User: The target is an OmpH family outer membrane protein from Bacteroidota, possibly just one domain of it.

Target sequence: MTNRTMKNLLLTLVLMTSAAPAFTQAKLGHIDRQALMLTLPERKDAEAKMQAFAKTLDDRLKAMGAEYQQKVTDAQAKEATMTNTEKEMAVREIADLEKRISEAQEKAQEDLAKQEEELLRPMVEKTNKAIRDVASENGFTYIFDISTGLVLYHERGEDILPKVKAKLGIQ

Starting minibinder: MDKKKRREELRKELEEALEQFVEDFEEKFDKNLEFYLKFRKSGGIFSLFNDDDRRMMKELLEPSWDFIKNSPPRQLLAKLLYDDD

Computed backbone of the complex, before any changes:
């Protein structure tokens, strides 16, 4: 009994001392995310859609400028025969159009930002998934984005850009 | 005769101000939009990660509020419409 208890205690002690914590070494990789985004085949289509959308906004704003010009010109051409009520309406309509033009300019800026975000979102999601898949398949614990400038040294680390491009079918 | 000459001068001044307004308005939009699209084409549509680029886009498309607020065509038109002696 006592010798078995001593032997079991020594085995327990050996097992506890031999089971020192295993520290898994971190496998660190990096990627220039901006460079990756520029290589996506969807980029050209997104740029074309952005250009077409921007052109639509530009055409709409120019049409409002043409309307402004027409209203001023029409009032000038009719001024000699206008009643006081018609003069007041003309000046008010022109002032209201000036306000609408200003509001449309501000909205165009917002709409450009929204359109860019909507076009970029699926590309960001696709590249995020590809990065995660490469990391999981190759045992990386961390992947750092070097395009931000926050990673000061990475030349001895593994650049996963070729693997991520291969995952996405990009040459 | 004085009145006719004054009104003719106002009409000419209004036409010039309107032409200048339309030219300035369209040129500002064209230049800012073309510059934005060129800048974004060199890598800019991927700028969701860079707040400085969003700020720059807002500045590039900023309307000329001073010109619109001080609308010479509307002011000159009002002078023509309400011309009293």
């Amino acid at each position: 009994m006592t010798n078995r208890t001593m032997k079991n205690l020594l085995l327990t002690l050996v097992l506890m001392t031999s089971a020192a914590p295993a520290f898994t070494q971190a496998k660190l990789g990096h990627i220039d995310r901006q460079a990756l985004m520029l290589t996506l085949p969807e980029r050209k289509d997104a740029e074309a859609k952005m250009q077409a959308f921007a052109k639509t906004l530009d055409d709409r704003l120019k049409a409002m400028g043409a309307e402004y010009q027409q209203k001023v010109t029409d009032a000038q051409a009719k001024e000699a025969t206008m009643t006081n009520t018609e003069k007041e309406m003309a000046v008010r309509e022109i002032a209201d159009l000036e306000k609408r033009i200003s509001e449309a300019q501000e909205k165009a800026q917002e709409d450009l930002a929204k359109q860019e975000e909507e076009l970029l979102r699926p590309m960001v999601e696709k590249t995020n998934k590809a990065i995660r898949d490469v990391a999981s398949e190759n045992g990386f614990t961390y992947i750092f984005d070097i395009s931000t400038g926050l990673v000061l040294y990475h030349e001895r680390g593994e650049d996963i850009l070729p693997k991520v491009k291969a995952k996405l079918g990009i040459q | 005769m004085d009145k006719k000459k004054r009104r003719e001068e106002l009409r000419k001044e209004l036409e010039e101000a309107l032409e200048q307004f339309v030219e300035d308005f369209e040129e500002k939009f064209d230049k800012n939009l073309e510059f934005y699209l060129k800048f974004r084409k060199s890598g800019g549509i991927f700028s969701l990660f860079n707040d400085d680029d969003r700020r720059m886009m807002k500045e590039l498309l900023e309307p000329s509020w001073d010109f619109i607020k001080n609308s010479p065509p509307r002011q000159l038109l009002a002078k023509l419409l309400y011309d009293d002696d």

Advisor: All structures and binding outcomes here are computed predictions, not laboratory measurements.

User: What happens with L18F and F25V, in the binder's first helix?

Advisor: This variant is expected to be a much weaker binder than the start. Binder L18 packs against target Y68, Q69 and V72, and F25 against L61, G65 and I101. With one enlarged and the other shrunk, no reliable pose emerges, and either could be responsible.

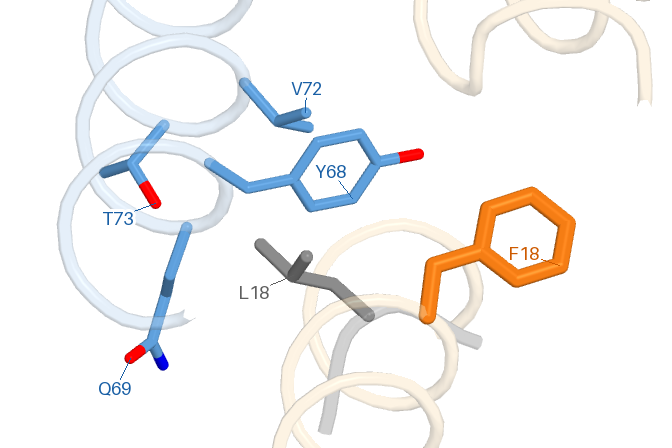
L18F overlaid on the earlier pose near Y68, Q69 and V72, with the old side chain gray, the new orange and target residues blue. Only one of the repeated predictions is pictured each time, with dashes for its possible hydrogen bonds; a bond that most other predictions lack is treated as absent in the text.

User: And K41T with R74Y?

Advisor: A weaker binder is expected. In the first helix, T41 touches target E47, which lysine only grazes. In the fourth, Y74 still meets target I94 and E98 but cannot form arginine's salt bridge to E98, and binder S71 loses its hydrogen bond there too. Those losses plausibly outweigh the gain.

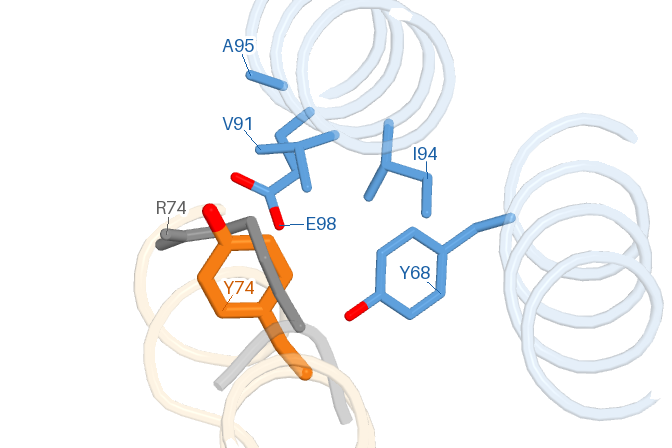
R74Y beside target I94, A95 and E98.

User: What about L14E and K58R?

Advisor: Predicted binding is far weaker, with no dependable pose. Binder K58, in the second helix, hardly reaches target Q109, whereas L14, in the first, rests on V72 and Q76. A charge against valine is the likelier problem, though neither substitution is tested alone.

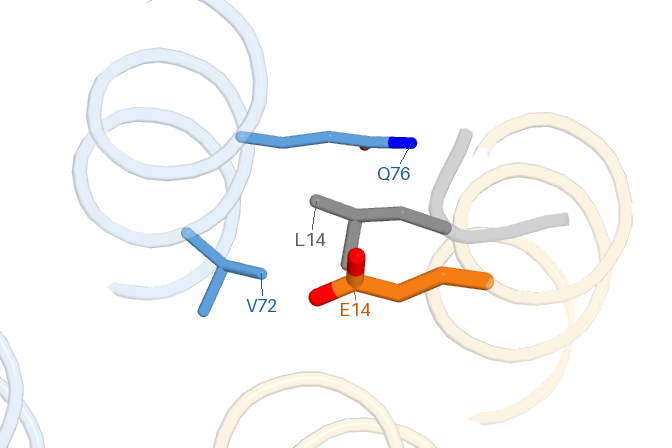
L14E beside target V72 and Q76.

User: Suppose L18F is paired with F46M?

Advisor: That is expected to be a much weaker binder, again without a trustworthy pose. Binder loop residue F46 lies against target M37, L38, R43, L120 and M123, a largely greasy patch that methionine might fill less well. But L18F appears in an earlier collapse too, so F46M may not be the cause.

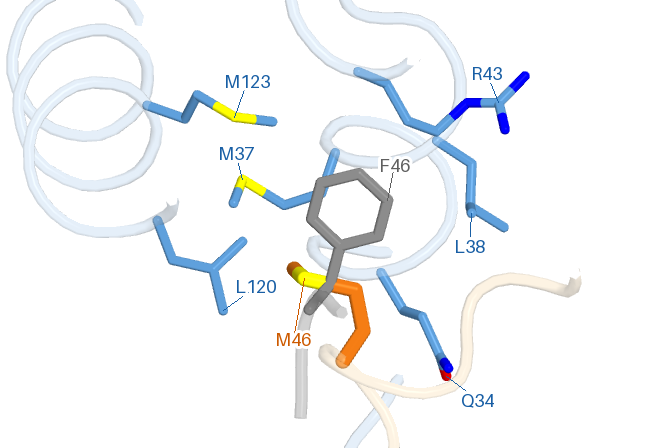
F46M overlaid on the earlier pose near target M37, L38, L120 and M123.

User: How does F25L fare alone?

Advisor: It is expected to be a much stronger binder and becomes the running best. Leucine keeps only I101 of phenylalanine's target partners, while binder E26 gains K62 and F29 gains K62 and I101. Some contacts elsewhere disappear, including a backbone hydrogen bond to target Q109. Perhaps the smaller hydrophobic side chain lets the helix settle better.

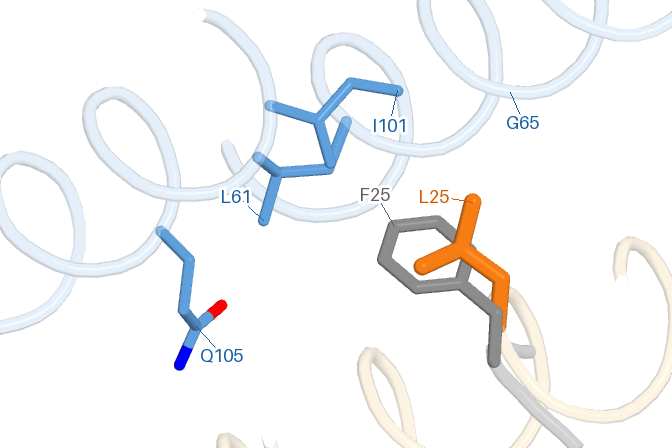
F25L among target L61, G65 and I101.

User: What do I45R and L48K do in the loop after the first helix?

Advisor: They give what should be a stronger binder, the new running best. Both old side chains scarcely touch the target. Binder R45 only brushes Q34, S147 and T148, but K48 meets E117 and F49 gains A113. Positive charge may suit this partly acidic neighborhood, though the credit cannot be divided.

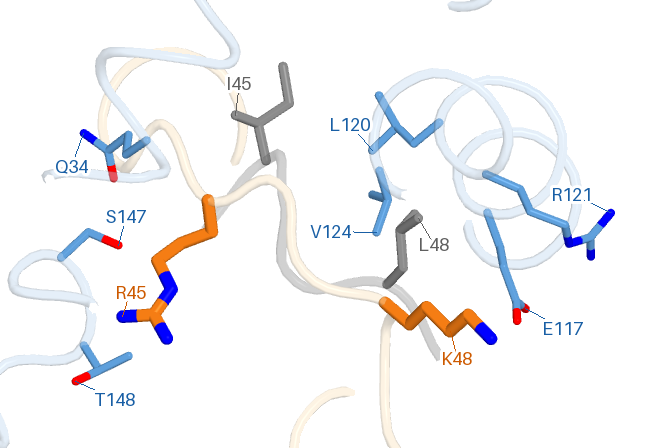
I45R and L48K near target Q34, E117, S147 and T148.

User: And L14E with L37E, both in the first helix?

Advisor: Expect a far weaker binder. E14 keeps target V72 but loses Q76, and E37 gives up A54 without finding a steady partner. Binder E15's hydrogen bond to Q76 and R40's salt bridge to E116 also go. Both variants containing L14E fare badly, suggesting this position prefers a nonpolar residue.

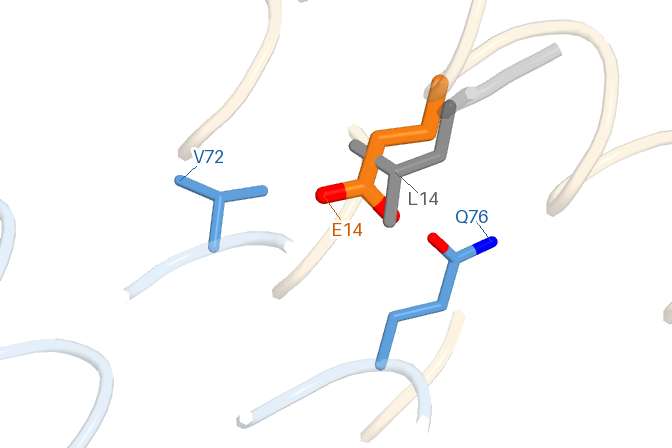
L14E next to target V72 and Q76.

User: What comes of F29N and Y36H, along that helix?

Advisor: The prediction is a weaker binder. N29 keeps target L61 and hydrogen-bonds to Q105, but drops K62 and I101. H36 retains L112 packing and the E116 hydrogen bond, losing the bond to L112's backbone. Removing F29's hydrophobic bulk is a plausible cause, though not an isolated one.

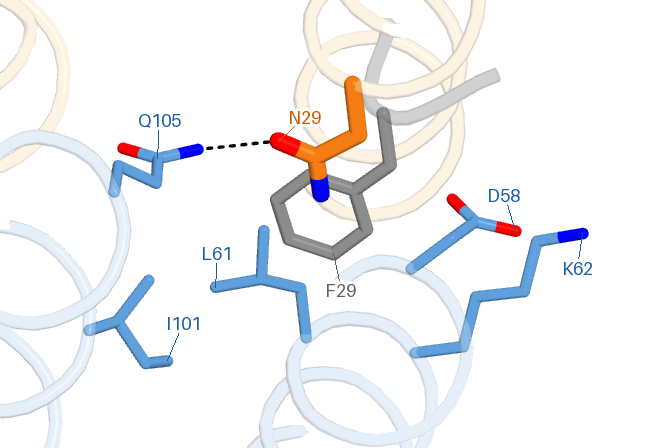
F29N among target L61, K62, I101 and Q105.

User: How about L18Y and L37F?

Advisor: This pair is expected to bind more weakly. Y18 trades target Y68 for T73, while F37 adds M50 to its A54 contact. Binder E15 loses its bond to Q76, and V22 loses Q69. Every variant with an aromatic at 18 does worse, hinting at crowding, although each carries a second substitution.

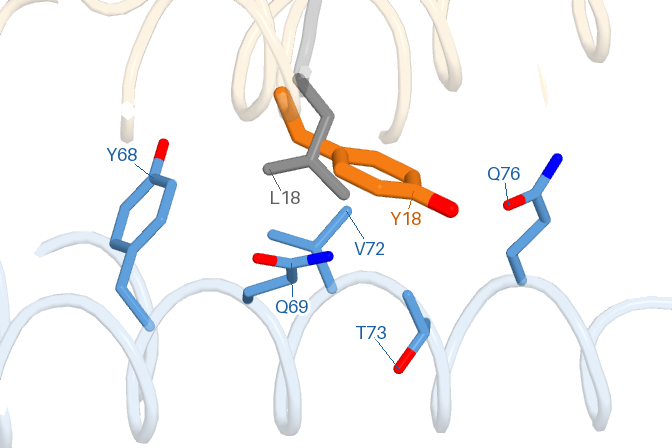
L18Y beside target Y68, Q69, V72 and T73.

User: What does R40F do, late in the first helix?

Advisor: Predicted binding is about unchanged, so it is not kept. Arginine's salt bridge to target E116 gives way to a ring nestled among A46, E47, M50, E116, L119 and L120. The broader packing may simply offset the lost charge pair.

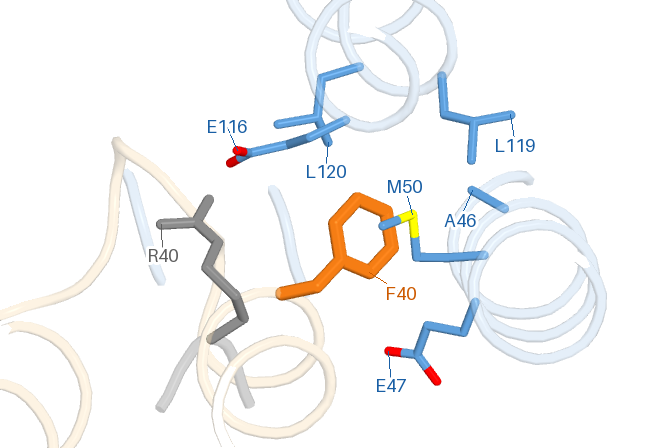
R40F among target A46, E47, M50, E116, L119 and L120.

User: And the binder substitution L33R?

Advisor: It should bind about as well as the running best, which stays. Leucine, in the first helix, leans on target D58. Arginine adds a salt bridge there and touches A54, yet brings no clear gain, possibly because exposed charge pairs compete with water.

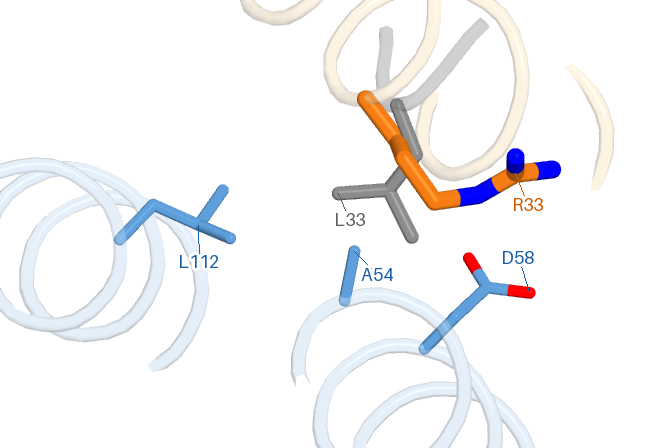
L33R beside target A54 and D58.

User: What about S71N and R74K, around the start of the fourth helix?

Advisor: A weaker binder is predicted. N71 preserves serine's hydrogen bonds to target Y68 and E98. K74 keeps the E98 salt bridge but loses arginine's packing on V91, I94 and A95, and binder P73 leaves Y68. Arginine's shape may therefore matter alongside its charge.

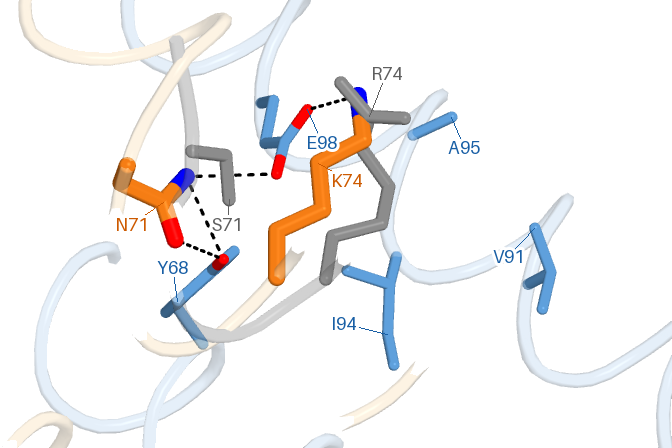
R74K and S71N near target Y68, V91, I94, A95 and E98.

User: How does L33M compare?

Advisor: It is expected to be a comparable binder and is not carried forward. Methionine keeps target D58 and reaches L57 and L112, while binder F46 loses M37 and F49 loses A113. Position 33 seems to tolerate different long side chains.

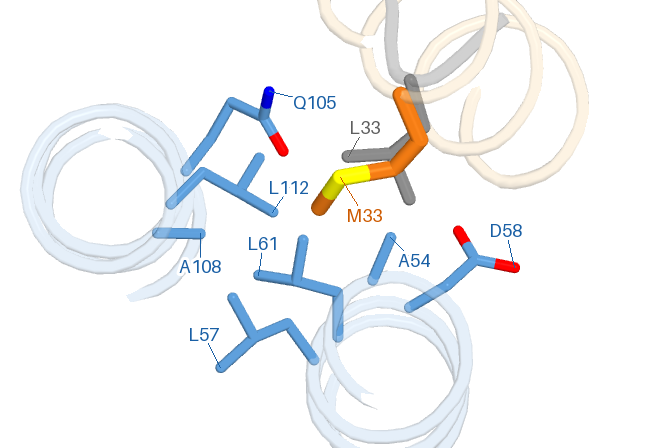
L33M near target L57, D58 and L112.

User: And Y36N together with R40F?

Advisor: This variant is expected to be a stronger binder and takes over as the running best. N36 keeps target L112 but exchanges tyrosine's hydrogen bonds to L112 and E116 for one to Q109, which binder N32 now also bonds. F40 packs as it does alone. Since R40F alone is neutral, Y36N makes the difference in this setting, perhaps by leaving the ring more room.

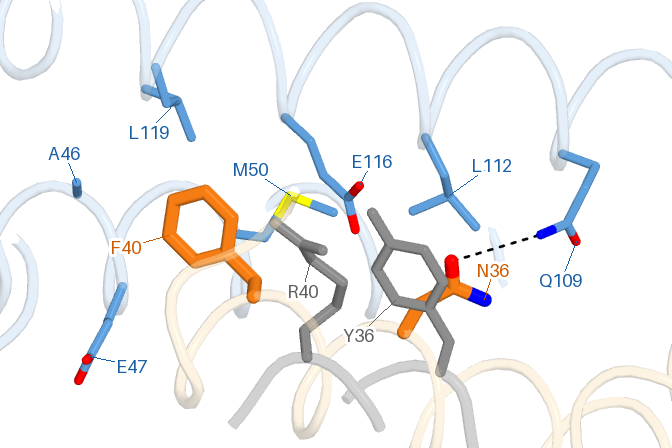
R40F and Y36N near target M50, Q109, L112, E116 and L119.

User: What happens with V22M, midway along the first helix?

Advisor: Little change is expected, so valine stays. Methionine adds target G65 and Y68 to the Q69 contact, but binder L14 loses V72 and L25 loses I101. The gains and losses may cancel.

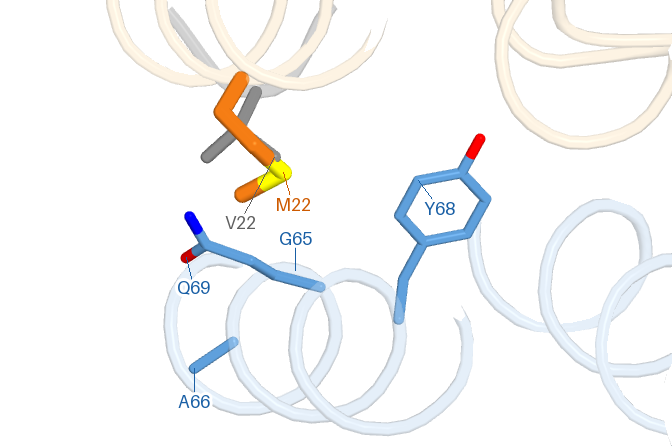
V22M beside target G65, Y68 and Q69.

User: And L25D?

Advisor: It is predicted to be a far weaker binder, with no credible pose. Binder L25 packs on target I101. Aspartate probably pays heavily for burying a charge there, and it also favors helices less.

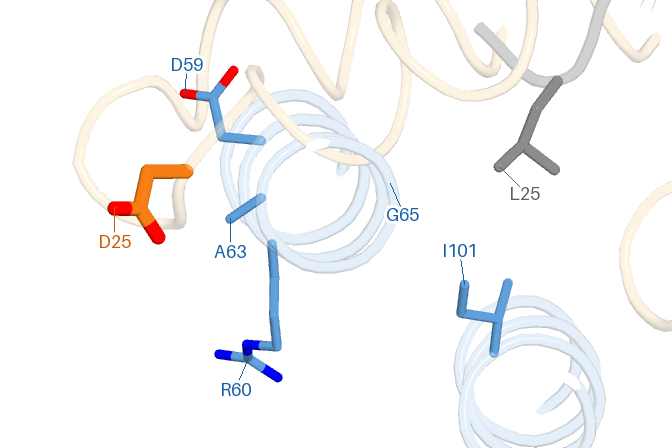
L25D overlaid on the earlier pose near target G65 and I101.

User: Which design is best overall?

Advisor: The one carrying F25L, Y36N, R40F, I45R and L48K, which is expected to be a much stronger binder than the start.

Its sequence: MDKKKRREELRKELEEALEQFVEDLEEKFDKNLEFNLKFFKSGGRFSKFNDDDRRMMKELLEPSWDFIKNSPPRQLLAKLLYDDD

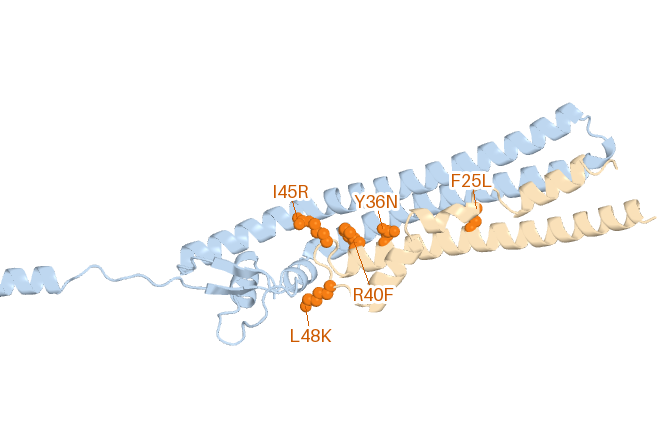
The final complex, with the target pale blue, the binder pale orange and substituted side chains as orange spheres.

User: What does this target want from a binder?

Advisor: The predictions favor a long helix with a hydrophobic face. The clearest preference is leucine at binder position 25, against target I101. Paired substitutions also suggest keeping L14 and L18 around target V72, and F29 against L61.

Farther along, they favor a small polar N36 bonding to target Q109, combined with F40 near M50, L119 and L120. Basic residues suit binder loop positions 45 and 48, which in the final model form salt bridges with target E117 and D32 respectively. Arginine appears best at binder 74, pairing with target E98 while packing on I94.

The predictions disfavor aspartate at binder 25 and, less certainly, glutamate at 14 and aromatics at 18. Extra contacts from positions 22 and 33 bring no clear predicted benefit.